An arginine on one strand of the target met two binder loops at once, pairing with an aspartate from one and lying against a phenylalanine from the other. The target was an ArsR/SmtB family metalloregulator, a transcription factor from Alphaproteobacteria, and the binder was a 122-residue nanobody. All structures and outcomes here were computed, and none was tested by experiment.

Target sequence: MKQTVFFQVLSDETRLRAISLMADEGELCVCELVHALGLSQPKISRHMASMREAGVLVQRRHAQWMFYRIDPALPDWQARAIQAAIDGTRDEAIIRRDKACLKAMKNRPERCSAA

Starting nanobody: EVQLVESGGGLVQPGGSLRLSCAASGFPIRQYDMSWVRQAPGKGLEWIGRILFLGATNYNPSLKSLVTISRDNSKNTLYLQMNSLRAEDTATYYCARADELVRLPLEGLDIWGQGTTVTVSS

Predicted complex (target, then binder):
Amino acid sequence: MKQTVFFQVLSDETRLRAISLMADEGELCVCELVHALGLSQPKISRHMASMREAGVLVQRRHAQWMFYRIDPALPDWQARAIQAAIDGTRDEAIIRRDKACLKAMKNRPERCSAA
Amino acid sequence: EVQLVESGGGLVQPGGSLRLSCAASGFPIRQYDMSWVRQAPGKGLEWIGRILFLGATNYNPSLKSLVTISRDNSKNTLYLQMNSLRAEDTATYYCARADELVRLPLEGLDIWGQGTTVTVSS
């Protein structure tokens, strides 16, 4: 059942943390995700690729940066499921820490200045 | 045909409240980030805020206590609730559709409505 592929995307802590950040920000580059999540760039890139292959993310290149966002063309039920997952995890300590870490980063111009 | 039509403007007294609507046609509003922008007489454009396609909102820090952006996907309509209005909030208010990949407030707004005028006066 291919619907389980979609739910498998949401069942990973790292991917759910990334989804929560992207939902609040609209889009994020790999450097922002590396900083906020505290994982290596290769690990972040593998998670982004997995989510893109599952149809959850779209990517765009701007200058030297790769940006990711949740695909606005997702079926309605998938968008609602993502929103429910975000709502259900919003108060988790690690989610709050990720968001605070990203906000503290906002004055590093070389990471997202081309957006 | 892709179109945005604002409504709900008019005259209101200081301290009053007003809810603006933006009816979208030709595209599903759920799939786009949407912004509200205003222009006071003789002034430049001022970005008010946006709602991302999953419902998160971002506001101009100077206006955040005044406004709330929401939408109704079943009616394909965007809303701007304004409270505690002041004379300086007199402006033409526009809704605009953002290019889905743009991060900057006023950049990438590809479809605009004609605007609705709000006048705050005693």

Residues were numbered sequentially along each chain, without an antibody numbering scheme. That arginine was the target's R69, and its salt bridge partner was D33 in the binder's CDR1. In the same loop, R30 paired with target D76 and Q31 rested on target P72. In CDR2, L52 lay against target G26, F53 covered target R69 through P72, and L54 met target I70 and A79. In CDR3, L101 contacted target R60, while R103 packed against target E27 and F67 and formed a salt bridge with E32. Each round edited the best design so far, called the incumbent.

Round 1 assessed R30Y, and the variant was predicted to underperform the incumbent by a wide margin. The CDR1 arginine had packed against target D76 and paired with its negative charge. With tyrosine there, the binder could not be placed reliably on the target. A neutral ring cannot form that salt bridge, which plausibly explained the loss.

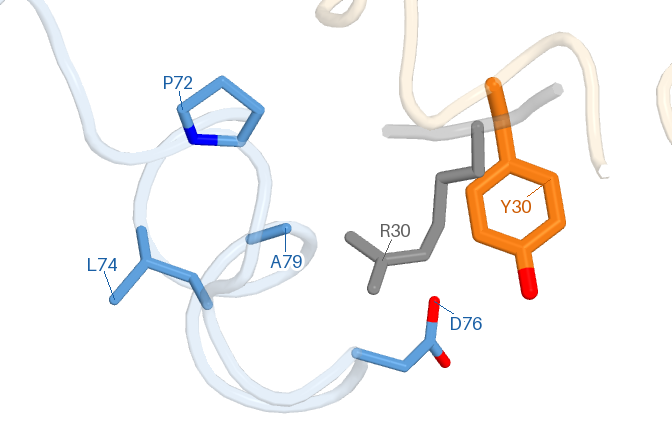
R30Y is shown with the old side chain in gray, the new one in orange, and target P72, L74, D76 and A79 in blue. The close-ups each come from a single predicted structure, whose polar contacts are dashed; the description keeps to bonds found in a majority of the models.

For A56R in round 2, the predicted binding outlook was strongly negative. This CDR2 alanine had only grazed target A23 and D24. An arginine might seem a natural partner for the aspartate, but the variant had no dependable pose, perhaps because so long a side chain was hard to accommodate.

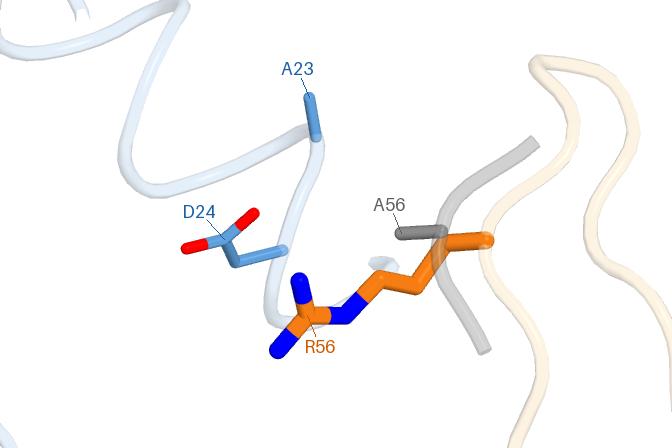
A56R is shown beside target A23 and D24.

In round 3, R30K with L54F sharply reduced predicted binding. Binder R30 had paired with target D76, and binder L54 had fitted against the nonpolar target residues I70 and A79. No trustworthy complex emerged. Lysine keeps the charge but offers fewer hydrogen bonds, and phenylalanine is bulkier than leucine, so either edit could have been responsible.

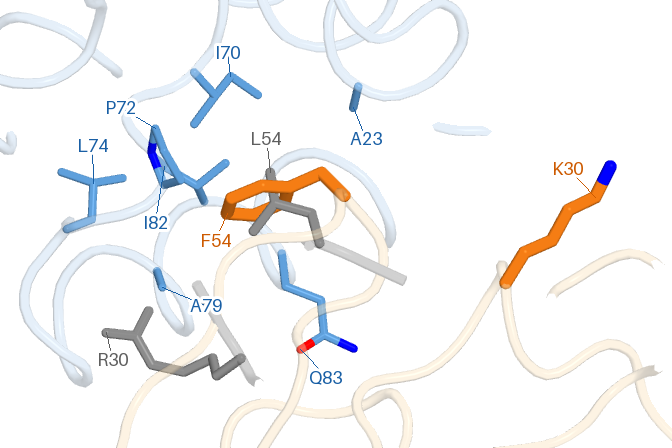
L54F and R30K are shown with target residues including I70, P72, L74 and A79.

Round 4's L52S probably left the binder holding the target far less tightly, according to the prediction. The CDR2 leucine had rested on target G26, and with serine the docking became uncertain. Glycine leaves the backbone exposed, and a small polar side chain may have covered that surface poorly.

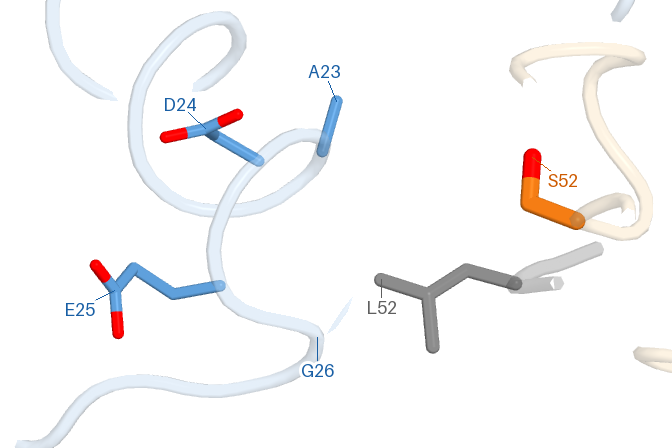
L52S is shown against target A23, D24, E25 and G26.

Due to L101F in round 5, the modelled interaction was reinforced. The CDR3 leucine had packed against target R60 and made a backbone hydrogen bond to it, whereas phenylalanine only brushed it. Elsewhere, binder A56 gained packing on target D24, and binder R103 on target R111. The local contacts did not explain the gain, which may have come from a shift in how the binder sat. L101F was carried forward.

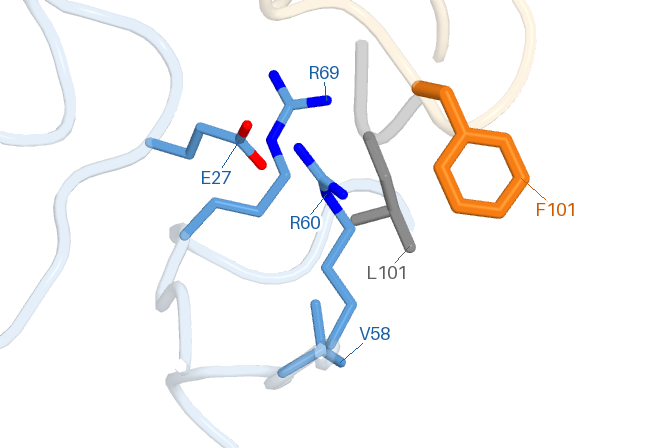
L101F is shown among target E27, V58, R60 and R69.

Round 6 assessed R30N with Q31F, and the variant was predicted to fall far short of the incumbent. In CDR1, R30 had held target D76, while Q31 had made only glancing contact with target P72. The variant found no reliable placement. Loss of the salt bridge was a reasonable suspect, although the new ring next door might also have interfered.

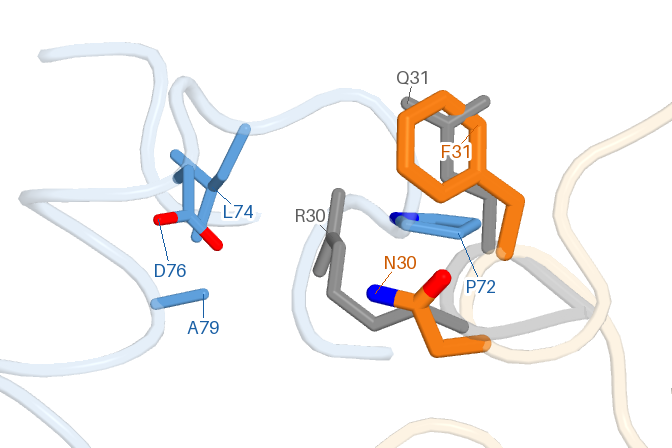
R30N and Q31F are shown near target P72, L74, D76 and A79.

For R50E in round 7, the computed binding outlook was strongly negative. This CDR2 arginine had sat close to target R111, so reversing its charge might have been expected to relieve repulsion. Instead, no convincing pose remained, which that contact did not explain. The target's acidic E25 was also in the vicinity and may have disfavored a glutamate.

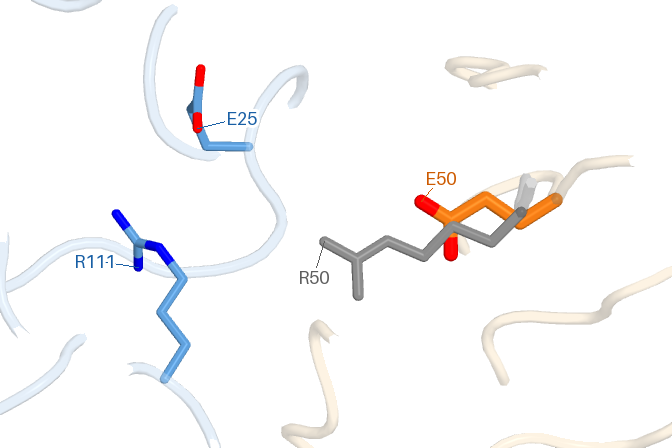
R50E is shown with target E25 and R111.

In round 8, N58H boosted predicted binding. The CDR2 asparagine had scarcely reached target D24. Histidine formed a hydrogen bond to that residue's backbone and packed against target E25. Its ring offers both polar atoms and a flat face, a combination that seemed to suit this acidic end of a helix. N58H joined L101F in the incumbent.

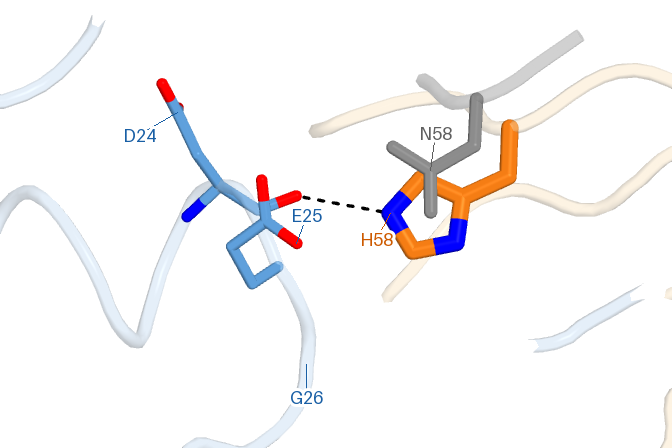
N58H is shown beside target D24, E25 and G26.

Round 9's L52H was expected to leave the binder attached far less tightly. In this incumbent, the leucine only skimmed target A23 through G26, yet histidine left the complex poorly defined. Since serine had also fared badly, the position appeared to prefer a nonpolar side chain, possibly to support CDR2 itself. Light contact did not make a residue dispensable.

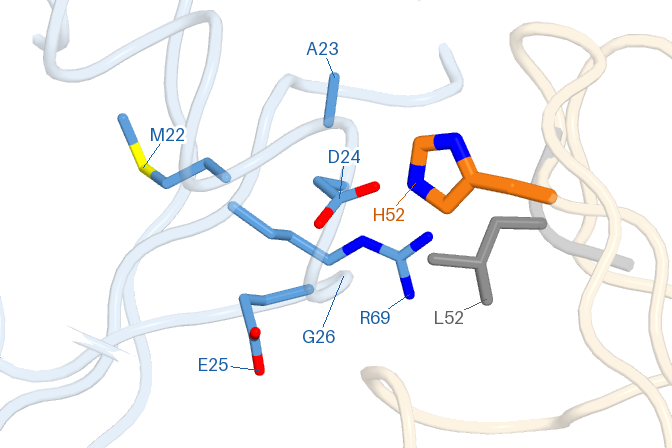
L52H is shown with target M22 through G26 and R69.

With F53L and P105L in round 10, the predicted interaction was severely undermined. Binder F53 had spread across target R69, I70, D71 and P72, whereas P105 in CDR3 had no lasting contact with the target. The variant could not be docked with confidence. Proline restricts the backbone, so replacing it may have altered the loop's shape, but the effects of the two edits could not be separated.

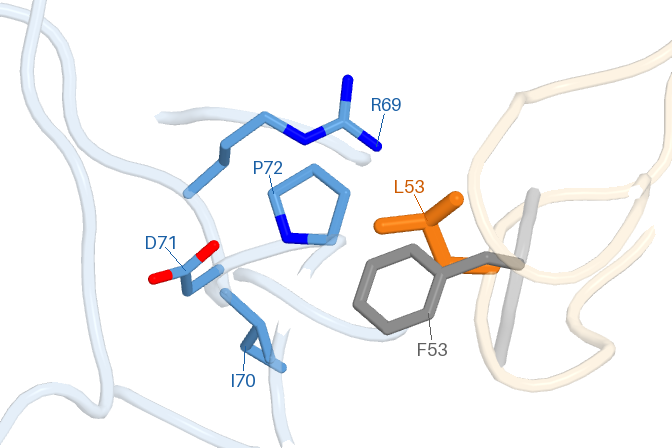
F53L is shown over target R69, I70, D71 and P72.

Round 11 assessed F53S with D99G, and the variant was predicted to outperform the incumbent. Of the target stretch from R69 to P72 that phenylalanine had covered, serine kept only P72. Position 99 in CDR3 made no consistent target contact before or after, so the contacts did not account for the improvement. Removing a charge or freeing the backbone might have let CDR3 settle differently, but neither edit was tested alone. Both were carried forward.

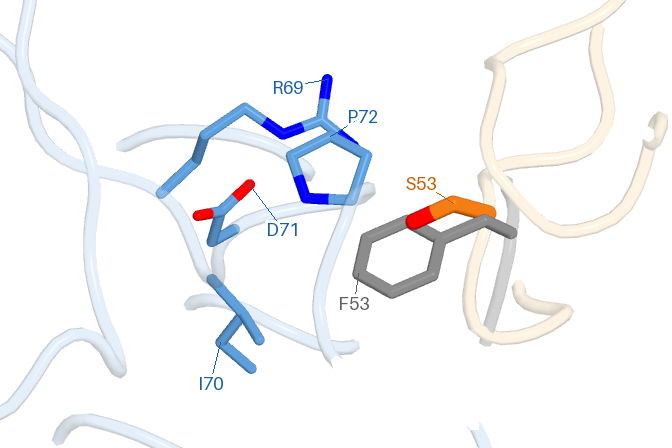
F53S is shown over target R69, I70, D71 and P72.

For D33S with V102L in round 12, the predicted binding outlook was strongly negative. Binder D33 had formed the salt bridge with target R69, and V102 in CDR3 had lightly touched target E27 and R60. No dependable arrangement survived. Serine cannot replace the aspartate's charge, which offered a likely explanation, though crowding by the larger leucine remained possible.

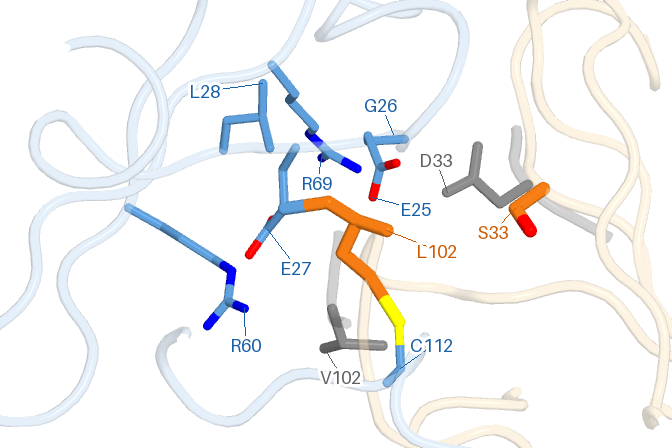
V102L and D33S are shown with target residues including E27, R60 and R69.

In round 13, F101M did not appreciably alter predicted binding. By now the incumbent's phenylalanine packed against target E27, V58, Q59, R60 and R69, with a backbone hydrogen bond to R60. Methionine kept that bond and the packing on E27 and R69. A long, flexible nonpolar side chain apparently served about as well as a ring. The incumbent retained F101.

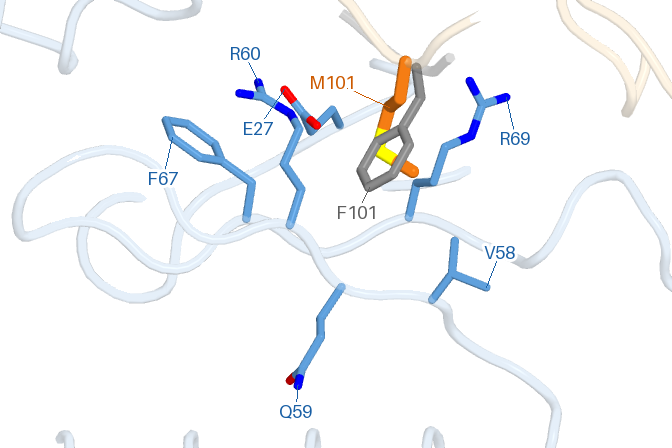
F101M is shown among target E27, V58, Q59, R60, F67 and R69.

Round 14's R30L and R103S were predicted to leave the binder gripping the target much less tightly. Binder R30 had paired with target D76 and hydrogen-bonded to the backbone of target L74, while leucine merely brushed target P72. Binder R103 had paired with target E32, bonded to the backbone of target E27, and packed on E27, F67 and R111. Serine offered only a hydrogen bond to target R60.

The lost contacts at the two positions presumably outweighed both new packing of binder L104 on target C112 and any relief from removing a positive charge near target R108 and R111.

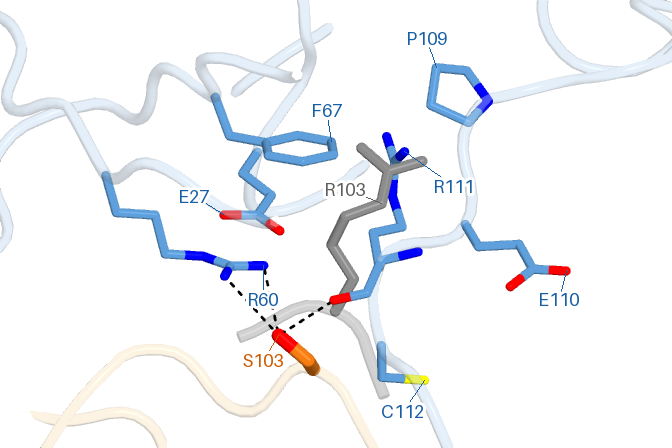
R103S is shown with target E27, R60, F67 and P109 through C112.

Due to R30I and H58N in round 15, the modelled interaction was badly undermined. Isoleucine hardly touched target D76, losing both the salt bridge and the bond to target L74. Asparagine kept the hydrogen bond to the backbone of target D24 but gave up packing on E25. Binder L104 gained contact with target R111, evidently too little to compensate. Given rounds 1 and 8, both edits may have contributed.

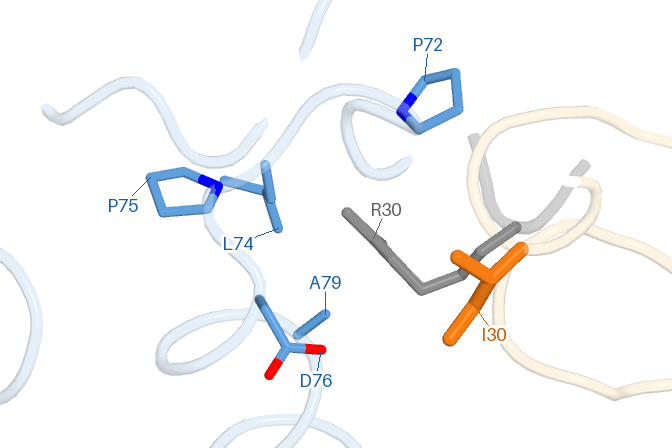
R30I is shown near target P72, L74, P75, D76 and A79.

Round 16 assessed A56Y, and the variant was predicted to underperform the incumbent. Alanine had packed on target D24. Tyrosine reached target A23 and I86 as well, and binder L54 also gained packing on A23. These added contacts did not explain the decline. Taken with the larger loss for A56R, the result suggested that bulk here carried a cost.

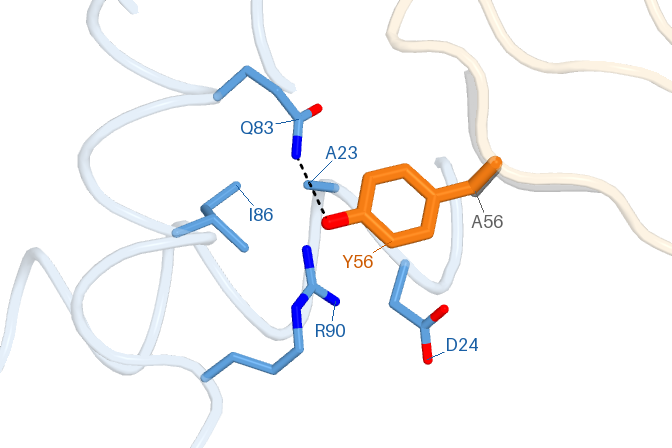
A56Y is shown with target A23, D24, Q83, I86 and R90.

For R30S with H58N in round 17, the computed binding outlook was strongly negative. Serine lost the arginine's links to target L74 and D76 and only grazed target P72. Asparagine made faint contact with target D24, without histidine's hydrogen bond or its packing on target E25. Binder L52 settled against target G26, but that apparently could not offset losses in both CDR1 and CDR2.

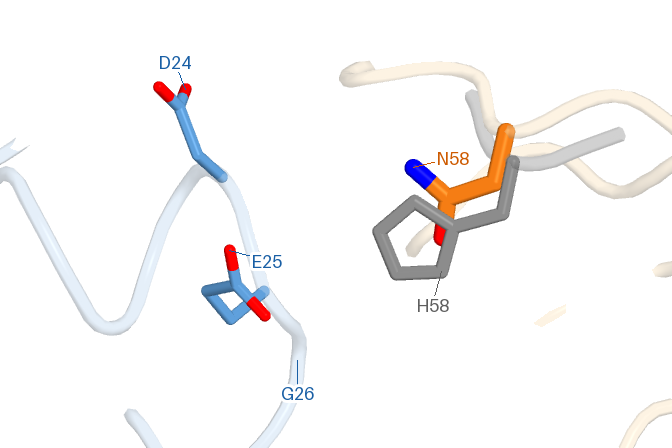
H58N is shown beside target D24, E25 and G26.

The best design overall was the incumbent established in round 11, carrying F53S, N58H, D99G and L101F. It ranked far above the start, and its interface was predicted with confidence.

Final nanobody: EVQLVESGGGLVQPGGSLRLSCAASGFPIRQYDMSWVRQAPGKGLEWIGRILSLGATHYNPSLKSLVTISRDNSKNTLYLQMNSLRAEDTATYYCARAGEFVRLPLEGLDIWGQGTTVTVSS

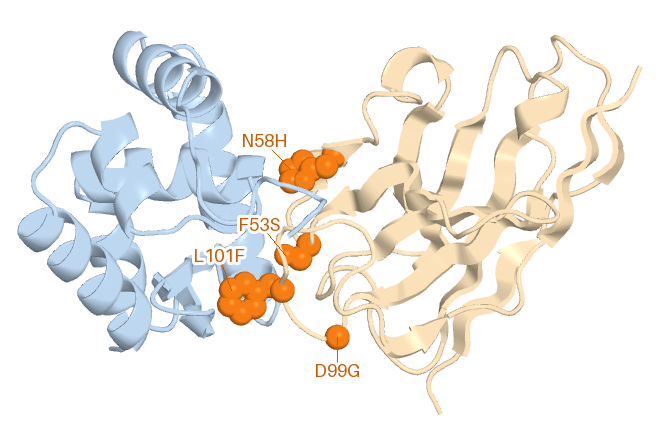
The whole final complex is shown with the target in pale blue, the binder in pale orange, and side chains that differ from the start as orange spheres.

Against this target, the predictions favored keeping the charge pairs: binder R30 with target D76, binder D33 with target R69, and binder R103 with target E32. The evidence was strongest for R30, since every variant that replaced it fared far worse, including one with no other edit. D33 and R103 were changed only alongside other residues.

Around those pairs, the predictions favored phenylalanine or methionine at binder position 101, against target E27 and R69, and histidine at position 58, beside target D24 and E25. They also favored leucine at binder position 52 and, less certainly, at 54, facing target I70 and A79. Serine at 53 and glycine at 99 were supported only as a pair. The binder changes to avoid, by these predictions, were polar replacements for L52, large side chains in place of A56, a reversed charge at R50, and the loss of the arginine that met target D76.